# Nanobody variants against a DUF2007 domain-containing protein

A lysine on a loop of the target was the most distinctive residue of this site, with three aspartates of the starting nanobody gathered around it. The target was a DUF2007 domain-containing protein from Bacillota, possibly one domain of the full chain. Nothing was measured in the lab: the structures and the effect of every swap were computational predictions.

Target sequence: MFLFNKEDVYIGYSLEELSKVREILEKEGIKYIYKVINHSDTSKSILGSFGTKMDYEKQYIVSVKKNDYEKAKYLTNSVLHP

Starting nanobody (VHH): QVQLQESGGGLVQPGGSLRLSCAASGFTFSDYSMNWVRQAPGEGREWVSSISELKGETYYADSVKGRFTIARDNVKNTLYLLMDSLKSDDTAVYYCARSEWYNDRDVSDFTSWGQGTQVTVSS

Numbering ran sequentially along each chain, without an antibody scheme, and all swaps were in the binder. The lysine, target K31, formed salt bridges with D104, D106 and D109 of the binder's CDR3 loop, and D109 also reached target K65. Binder W101 lay across target K31, Y32, I33, V64 and K65, while binder Y102 shared a backbone hydrogen bond with target Y32. In CDR2, binder E53 paired with R22 on a target helix. Each variant was compared with its parent, the best design up to that point.

1. With L54E and D109A, the modelled interface deteriorated, and the starting design remained the parent. L54 had only grazed target R22 and Y34, whereas D109 had bridged target K31 and K65. Alanine cannot pair with either lysine, which was a plausible cause, but the variant could not be placed reliably and the two swaps were not separated.

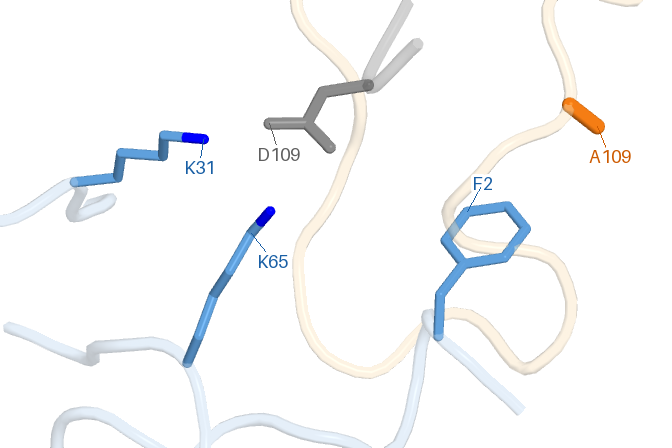
D109A laid onto the parent's pose, with the old side chain in gray, the new one in orange and target F2, K31 and K65 in blue. In every panel, a dashed line is a polar contact in that particular model; the text counts only contacts that most of the models share.

2. W101Q and Y102V gave a predicted loss. Two aromatic side chains went at once: the tryptophan spanning the target from K31 to K65, and the tyrosine resting on target Y32, I33 and Y34. No dependable pose emerged. Glutamine and valine probably covered too little of this surface, although their shares in the loss were unknown.

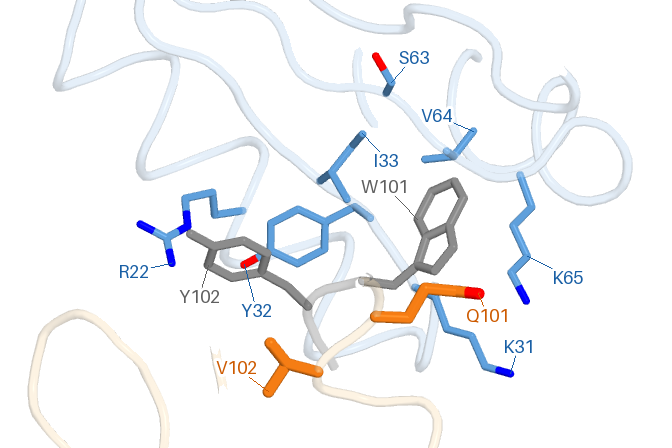
W101Q and Y102V overlaid on the parent's pose, near target K31, Y32, I33, V64 and K65.

3. The N103H variant was expected to be a weaker binder. N103, in CDR3, had sat against target E26 and Y32, where the helix gives way to the loop. As the only swap, histidine accounted for the loss. Its contacts were uncertain, but a rigid, larger ring may have fitted this corner less well than a compact amide.

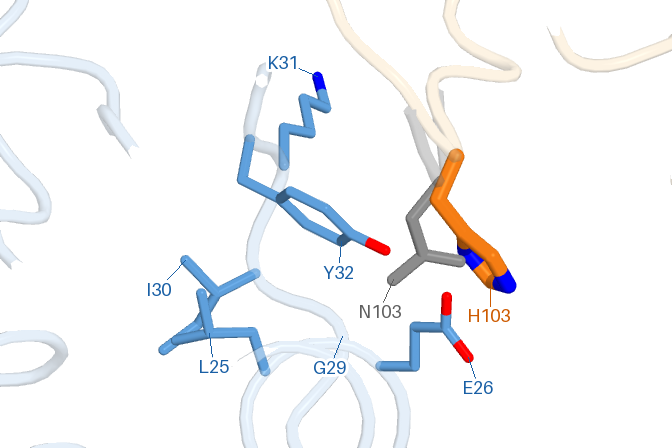
N103H beside target L25, E26, G29, I30, K31 and Y32.

4. Pairing Y102R with T111I made the modelled interface deteriorate. Y102 had lain along target Y32 to Y34, and T111, late in CDR3, had touched target F2. A long, positive arginine might have been unwelcome on a face already carrying lysines and an arginine. With no trustworthy pose, however, the isoleucine could not be ruled out.

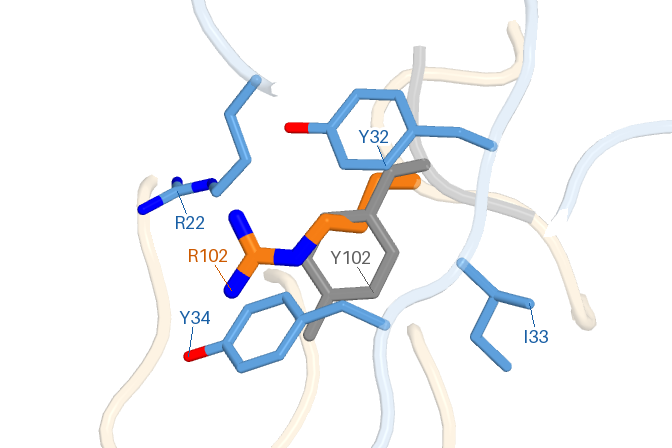
Y102R with target R22, Y32, I33 and Y34.

5. D104Y alone brought a predicted loss. The aspartate had leaned on target K31 and formed a salt bridge with it, and the variant's position on the target was left unresolved. Tyrosine both removed the charge and added a large ring, so this variant by itself could not show which change mattered.

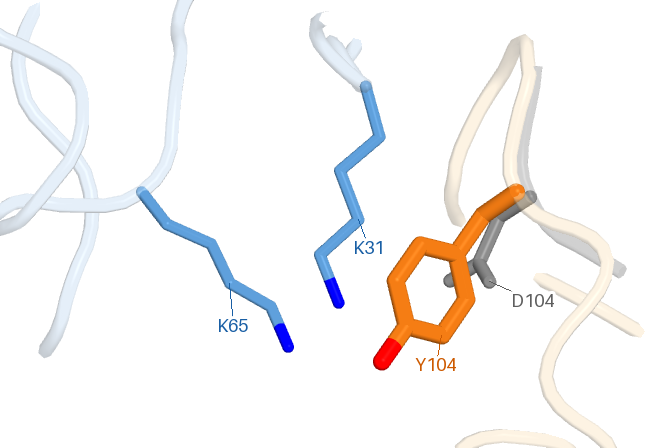
D104Y near target K31 and K65.

6. Y102Q with D109E left the modelled interface about level, and the parent was kept. Q102 held the backbone hydrogen bond and packing with target Y32 but gave up I33 and Y34. E109 still bridged target K31 and K65, suggesting that either acid could serve there. Elsewhere, binder E57 gained a salt bridge to target R22, while binder D106 lost its bridge to target K31.

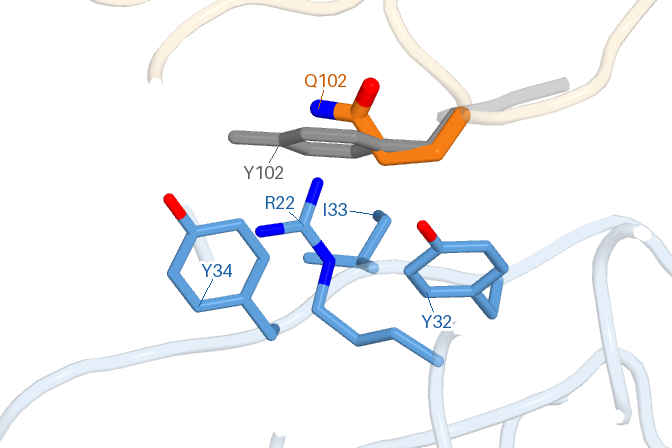
Y102Q alongside target R22, Y32, I33 and Y34.

7. The variant carrying W101E and Y102W was expected to be a weaker binder. W101 had spread over a patch that included the hydrophobic target residues I33 and V64, a poor setting for a small charged group. A tryptophan one position along apparently could not compensate, and may have had its own cost. The prediction did not settle on a pose.

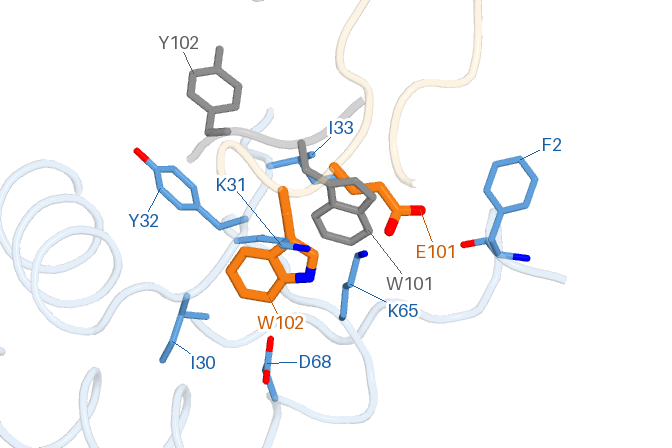
W101E and Y102W laid onto the parent's pose, among target I30, K31, Y32, I33 and K65.

8. With D104N, the modelled interface improved, and this variant became the parent. Asparagine stayed against target K31, with a hydrogen bond in place of the salt bridge. CDR2 also engaged the helix: binder S52 hydrogen-bonded to target E26, while binder L54 packed against target E23 and binder K55 formed a salt bridge with it. With D106 and D109 already serving the lysine, a third acid may have been surplus. The trouble with D104Y now looked more like bulk than lost charge.

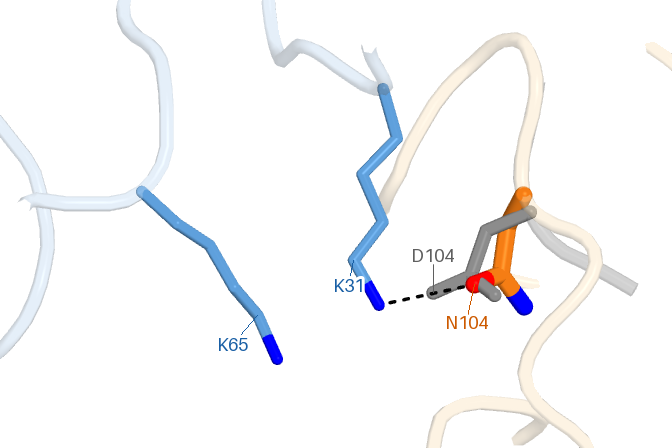
D104N beside target K31 and K65.

9. L54N and N104W produced a large predicted loss. L54 had rested on target R22 and E23, and N104 had hydrogen-bonded to target K31, so both CDR2 and CDR3 were affected. No reliable complex was obtained. The result agreed with a dislike of large rings at position 104, but the polar replacement for leucine could also have contributed.

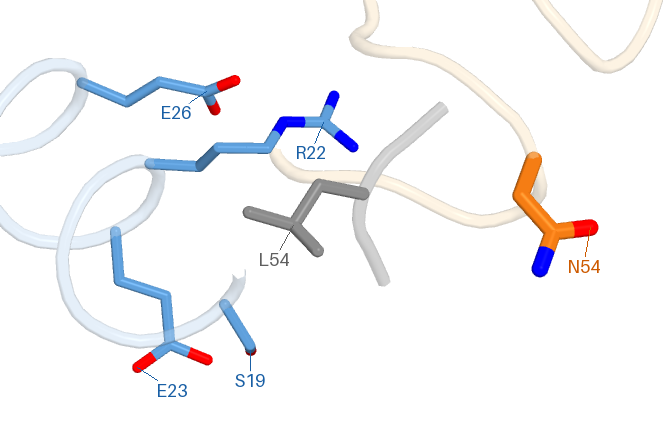
L54N superposed on the parent's pose, by target S19, R22, E23 and E26.

10. E57S and Y102H gave a predicted gain, and both were carried forward. Binder E57 had sat close to the like-charged target E26, which serine only brushed. H102 kept the tyrosine's backbone hydrogen bond to target Y32 and its packing against Y32 and Y34. Relief of repulsion was one possible explanation, though neither swap was tested alone.

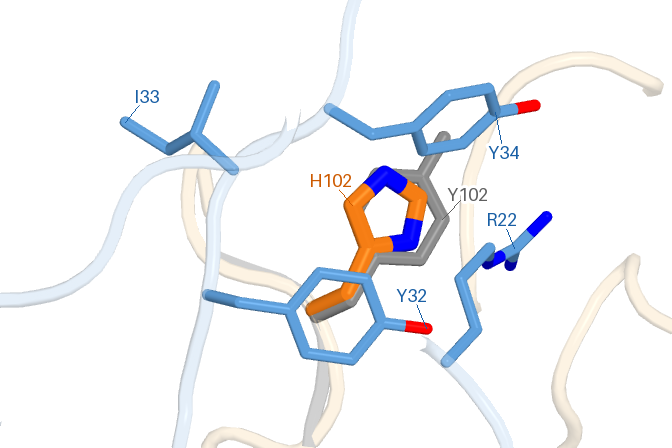
Y102H next to target R22, Y32, I33 and Y34.

11. After D31S and W101R, the modelled interface deteriorated sharply. Binder D31, in CDR1, had made only marginal contact with target Y34, while W101 had covered the patch between target K31 and K65. Arginine would have put a positive charge between those lysines in place of a broad ring. That made it the likelier cause, although there was no credible pose to confirm this.

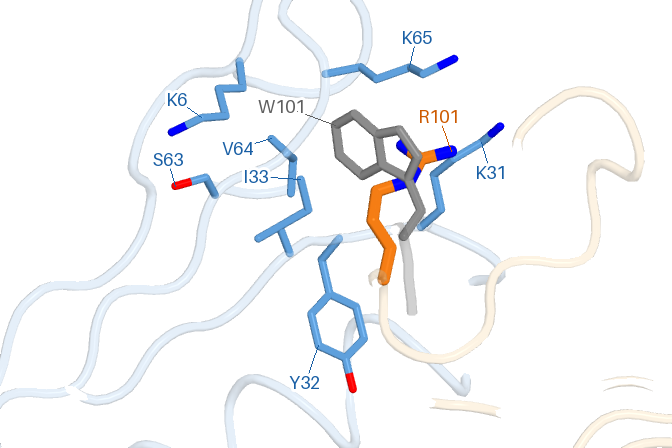
W101R laid onto the parent's pose, with target K6, K31, Y32, I33, V64 and K65.

12. Y59H together with W101V was expected to make a much weaker binder. Y59, in CDR2, had lain against target E26 and hydrogen-bonded to it. Valine kept position 101 hydrophobic but was far too short to span the tryptophan's patch, which suggested that area mattered too. The variant's placement was uncertain, and the cost of Y59H could not be separated out.

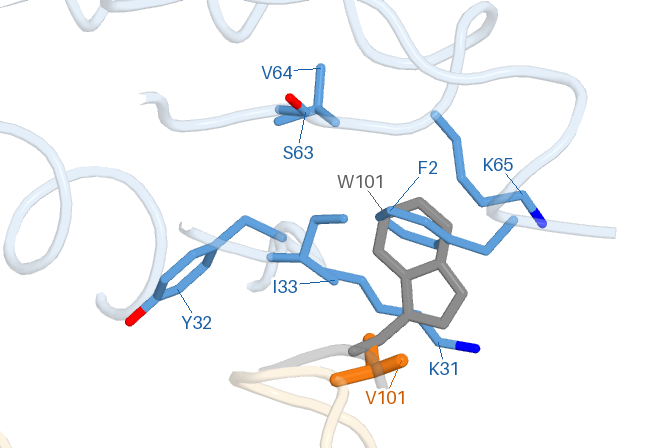
W101V among target K31, Y32, I33, S63, V64 and K65.

13. S57D and Y59W made no appreciable predicted difference, and neither was kept. D57 put a negative charge back near target E26, and W59 scarcely reached that residue, losing the tyrosine's hydrogen bond. Binder E53 also came close to target E26, while binder K55 added packing against target E23. These mostly unfavorable changes did not explain the level result, and they cast doubt on charge relief as the whole reason for variant 10.

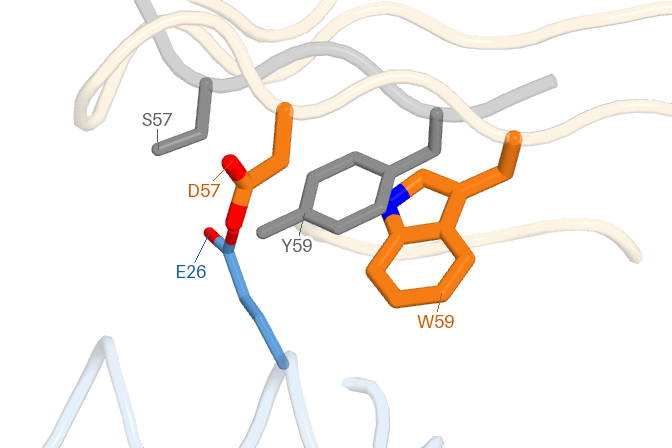
S57D and Y59W around target E26.

14. L54Q with W101F led to a predicted loss. Phenylalanine kept contact with target K31, Y32, I33 and K65 but missed V64. Q54 had no stable partner, where leucine had covered target S19, R22 and E23. Binder S52 and Y59 also lost contacts with target E26, and binder K55 lost its bridge to target E23. The loosening of CDR2 hinted at L54Q, but the smaller ring may have shared the blame.

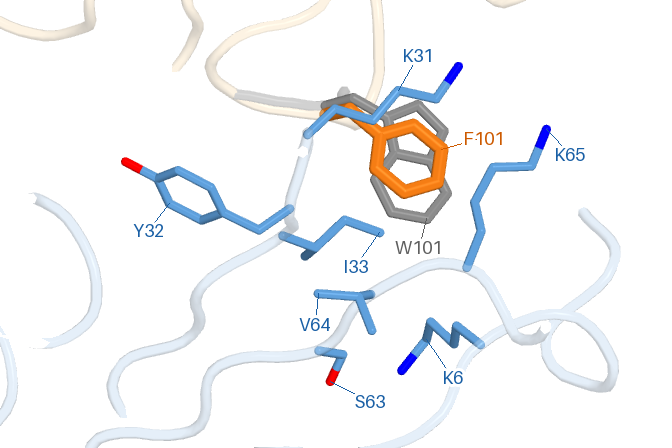
W101F with target K6, K31, Y32, I33, V64 and K65.

15. The single swap D109Y made the modelled interface deteriorate greatly. Aspartate had paired with both target K31 and K65, which a neutral, bulky tyrosine could not do, and no convincing pose was found. Taken with the loss in the alanine variant and the tolerance of glutamate, this pointed to a need for negative charge at position 109.

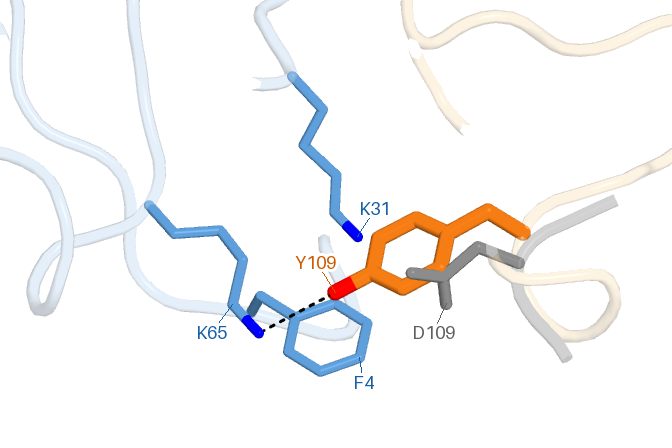
D109Y near target F4, K31 and K65.

16. The variant with L54F and E100I was expected to be a stronger binder, and it became the parent. F54 lay on target S19, R22 and E23, as leucine had. I100, like the glutamate before it, only skimmed target Y32 and I33. The unchanged partners left the gain unexplained: the ring may have covered the helix more fully, or the loss of an acid may have suited CDR3.

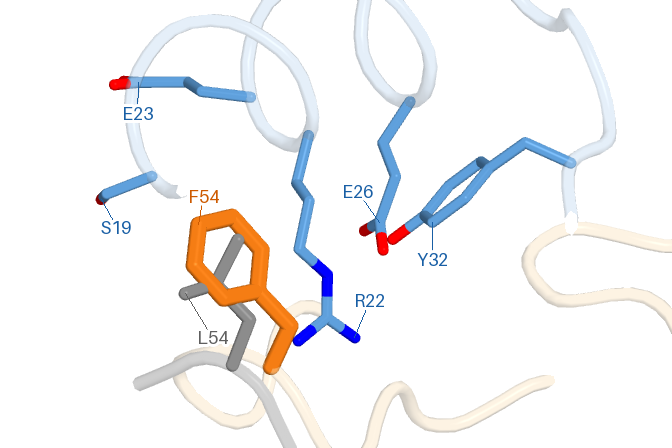
L54F beside target S19, R22, E23, E26 and Y32.

17. S52G and S57T resulted in a large predicted loss. Glycine removed the hydroxyl of S52, which had hydrogen-bonded to target E26, and threonine lost the faint touch that S57 had made there. Binder F54 also came away from target S19, R22 and E23. One or both serines may therefore have helped hold CDR2 in a shape that seated the ring.

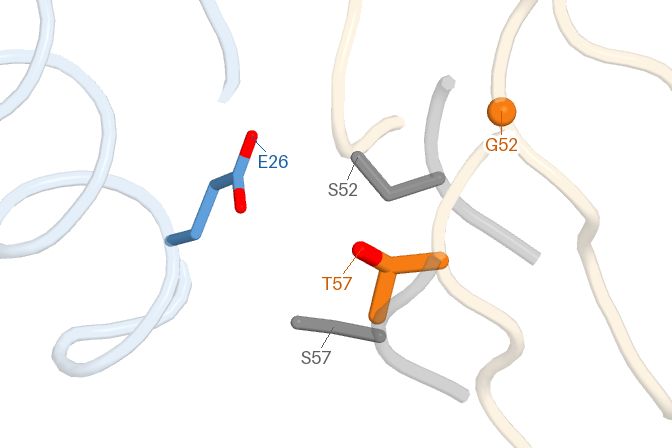
S52G and S57T near target E26.

18. With F54T and H102I, the design was expected to be a far weaker binder. T54 made no lasting contact where phenylalanine had covered target S19, R22 and E23. I102 retained the backbone hydrogen bond with target Y32 and the packing against Y32 and Y34. The contacts thus implicated position 54, though the swaps were not tried separately.

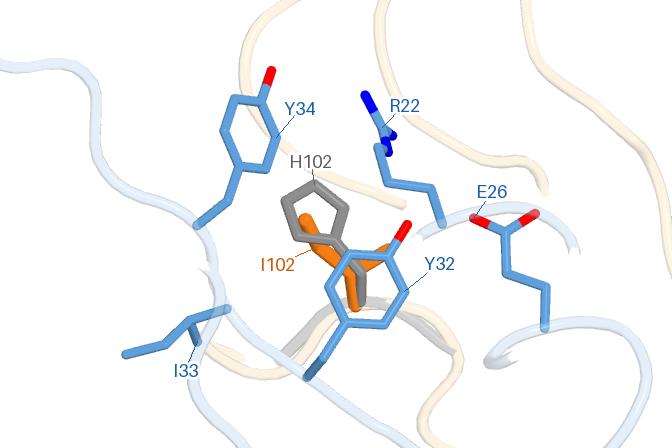
H102I with target R22, E26, Y32, I33 and Y34.

The best design overall was variant 16, which carried L54F, E57S, E100I, Y102H and D104N. It showed a large predicted gain over the start, and its interface was modelled with moderate confidence.

Final sequence: QVQLQESGGGLVQPGGSLRLSCAASGFTFSDYSMNWVRQAPGEGREWVSSISEFKGSTYYADSVKGRFTIARDNVKNTLYLLMDSLKSDDTAVYYCARSIWHNNRDVSDFTSWGQGTQVTVSS

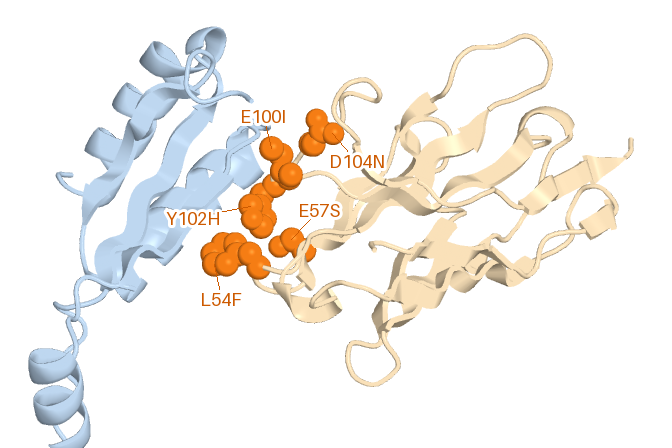
The whole final complex, with the target in pale blue, the binder in pale orange and the side chains that differ from the start as orange spheres.

The predictions favored a binder whose CDR3 surrounded target K31 and K65. They preferred tryptophan at position 101, spread over those lysines and target Y32, I33 and V64; every replacement fared worse, although each came with a second swap. Position 109 called for an acid bridging both lysines, with binder D106 adding another bridge to target K31. Compact amides suited positions 103 and 104: in the final model, N103 hydrogen-bonded to the backbone of target E26 and I30, and N104 to target K31. Position 102 bonded to target Y32 through its backbone, and kept that bond as tyrosine, glutamine, histidine or isoleucine, with histidine in the best design.

On the target helix, the predictions favored a large hydrophobic side chain at binder position 54, phenylalanine or leucine. Around it, binder E53 and K55 paired with target R22 and E23, and binder S52 and Y59 hydrogen-bonded to target E26, although the bond from Y59 appeared dispensable. The clearest things to avoid, from single swaps, were histidine at 103 and tyrosine at 104 or 109. Paired swaps also argued against smaller or charged residues at 101, polar residues at 54, and glycine at 52 combined with threonine at 57.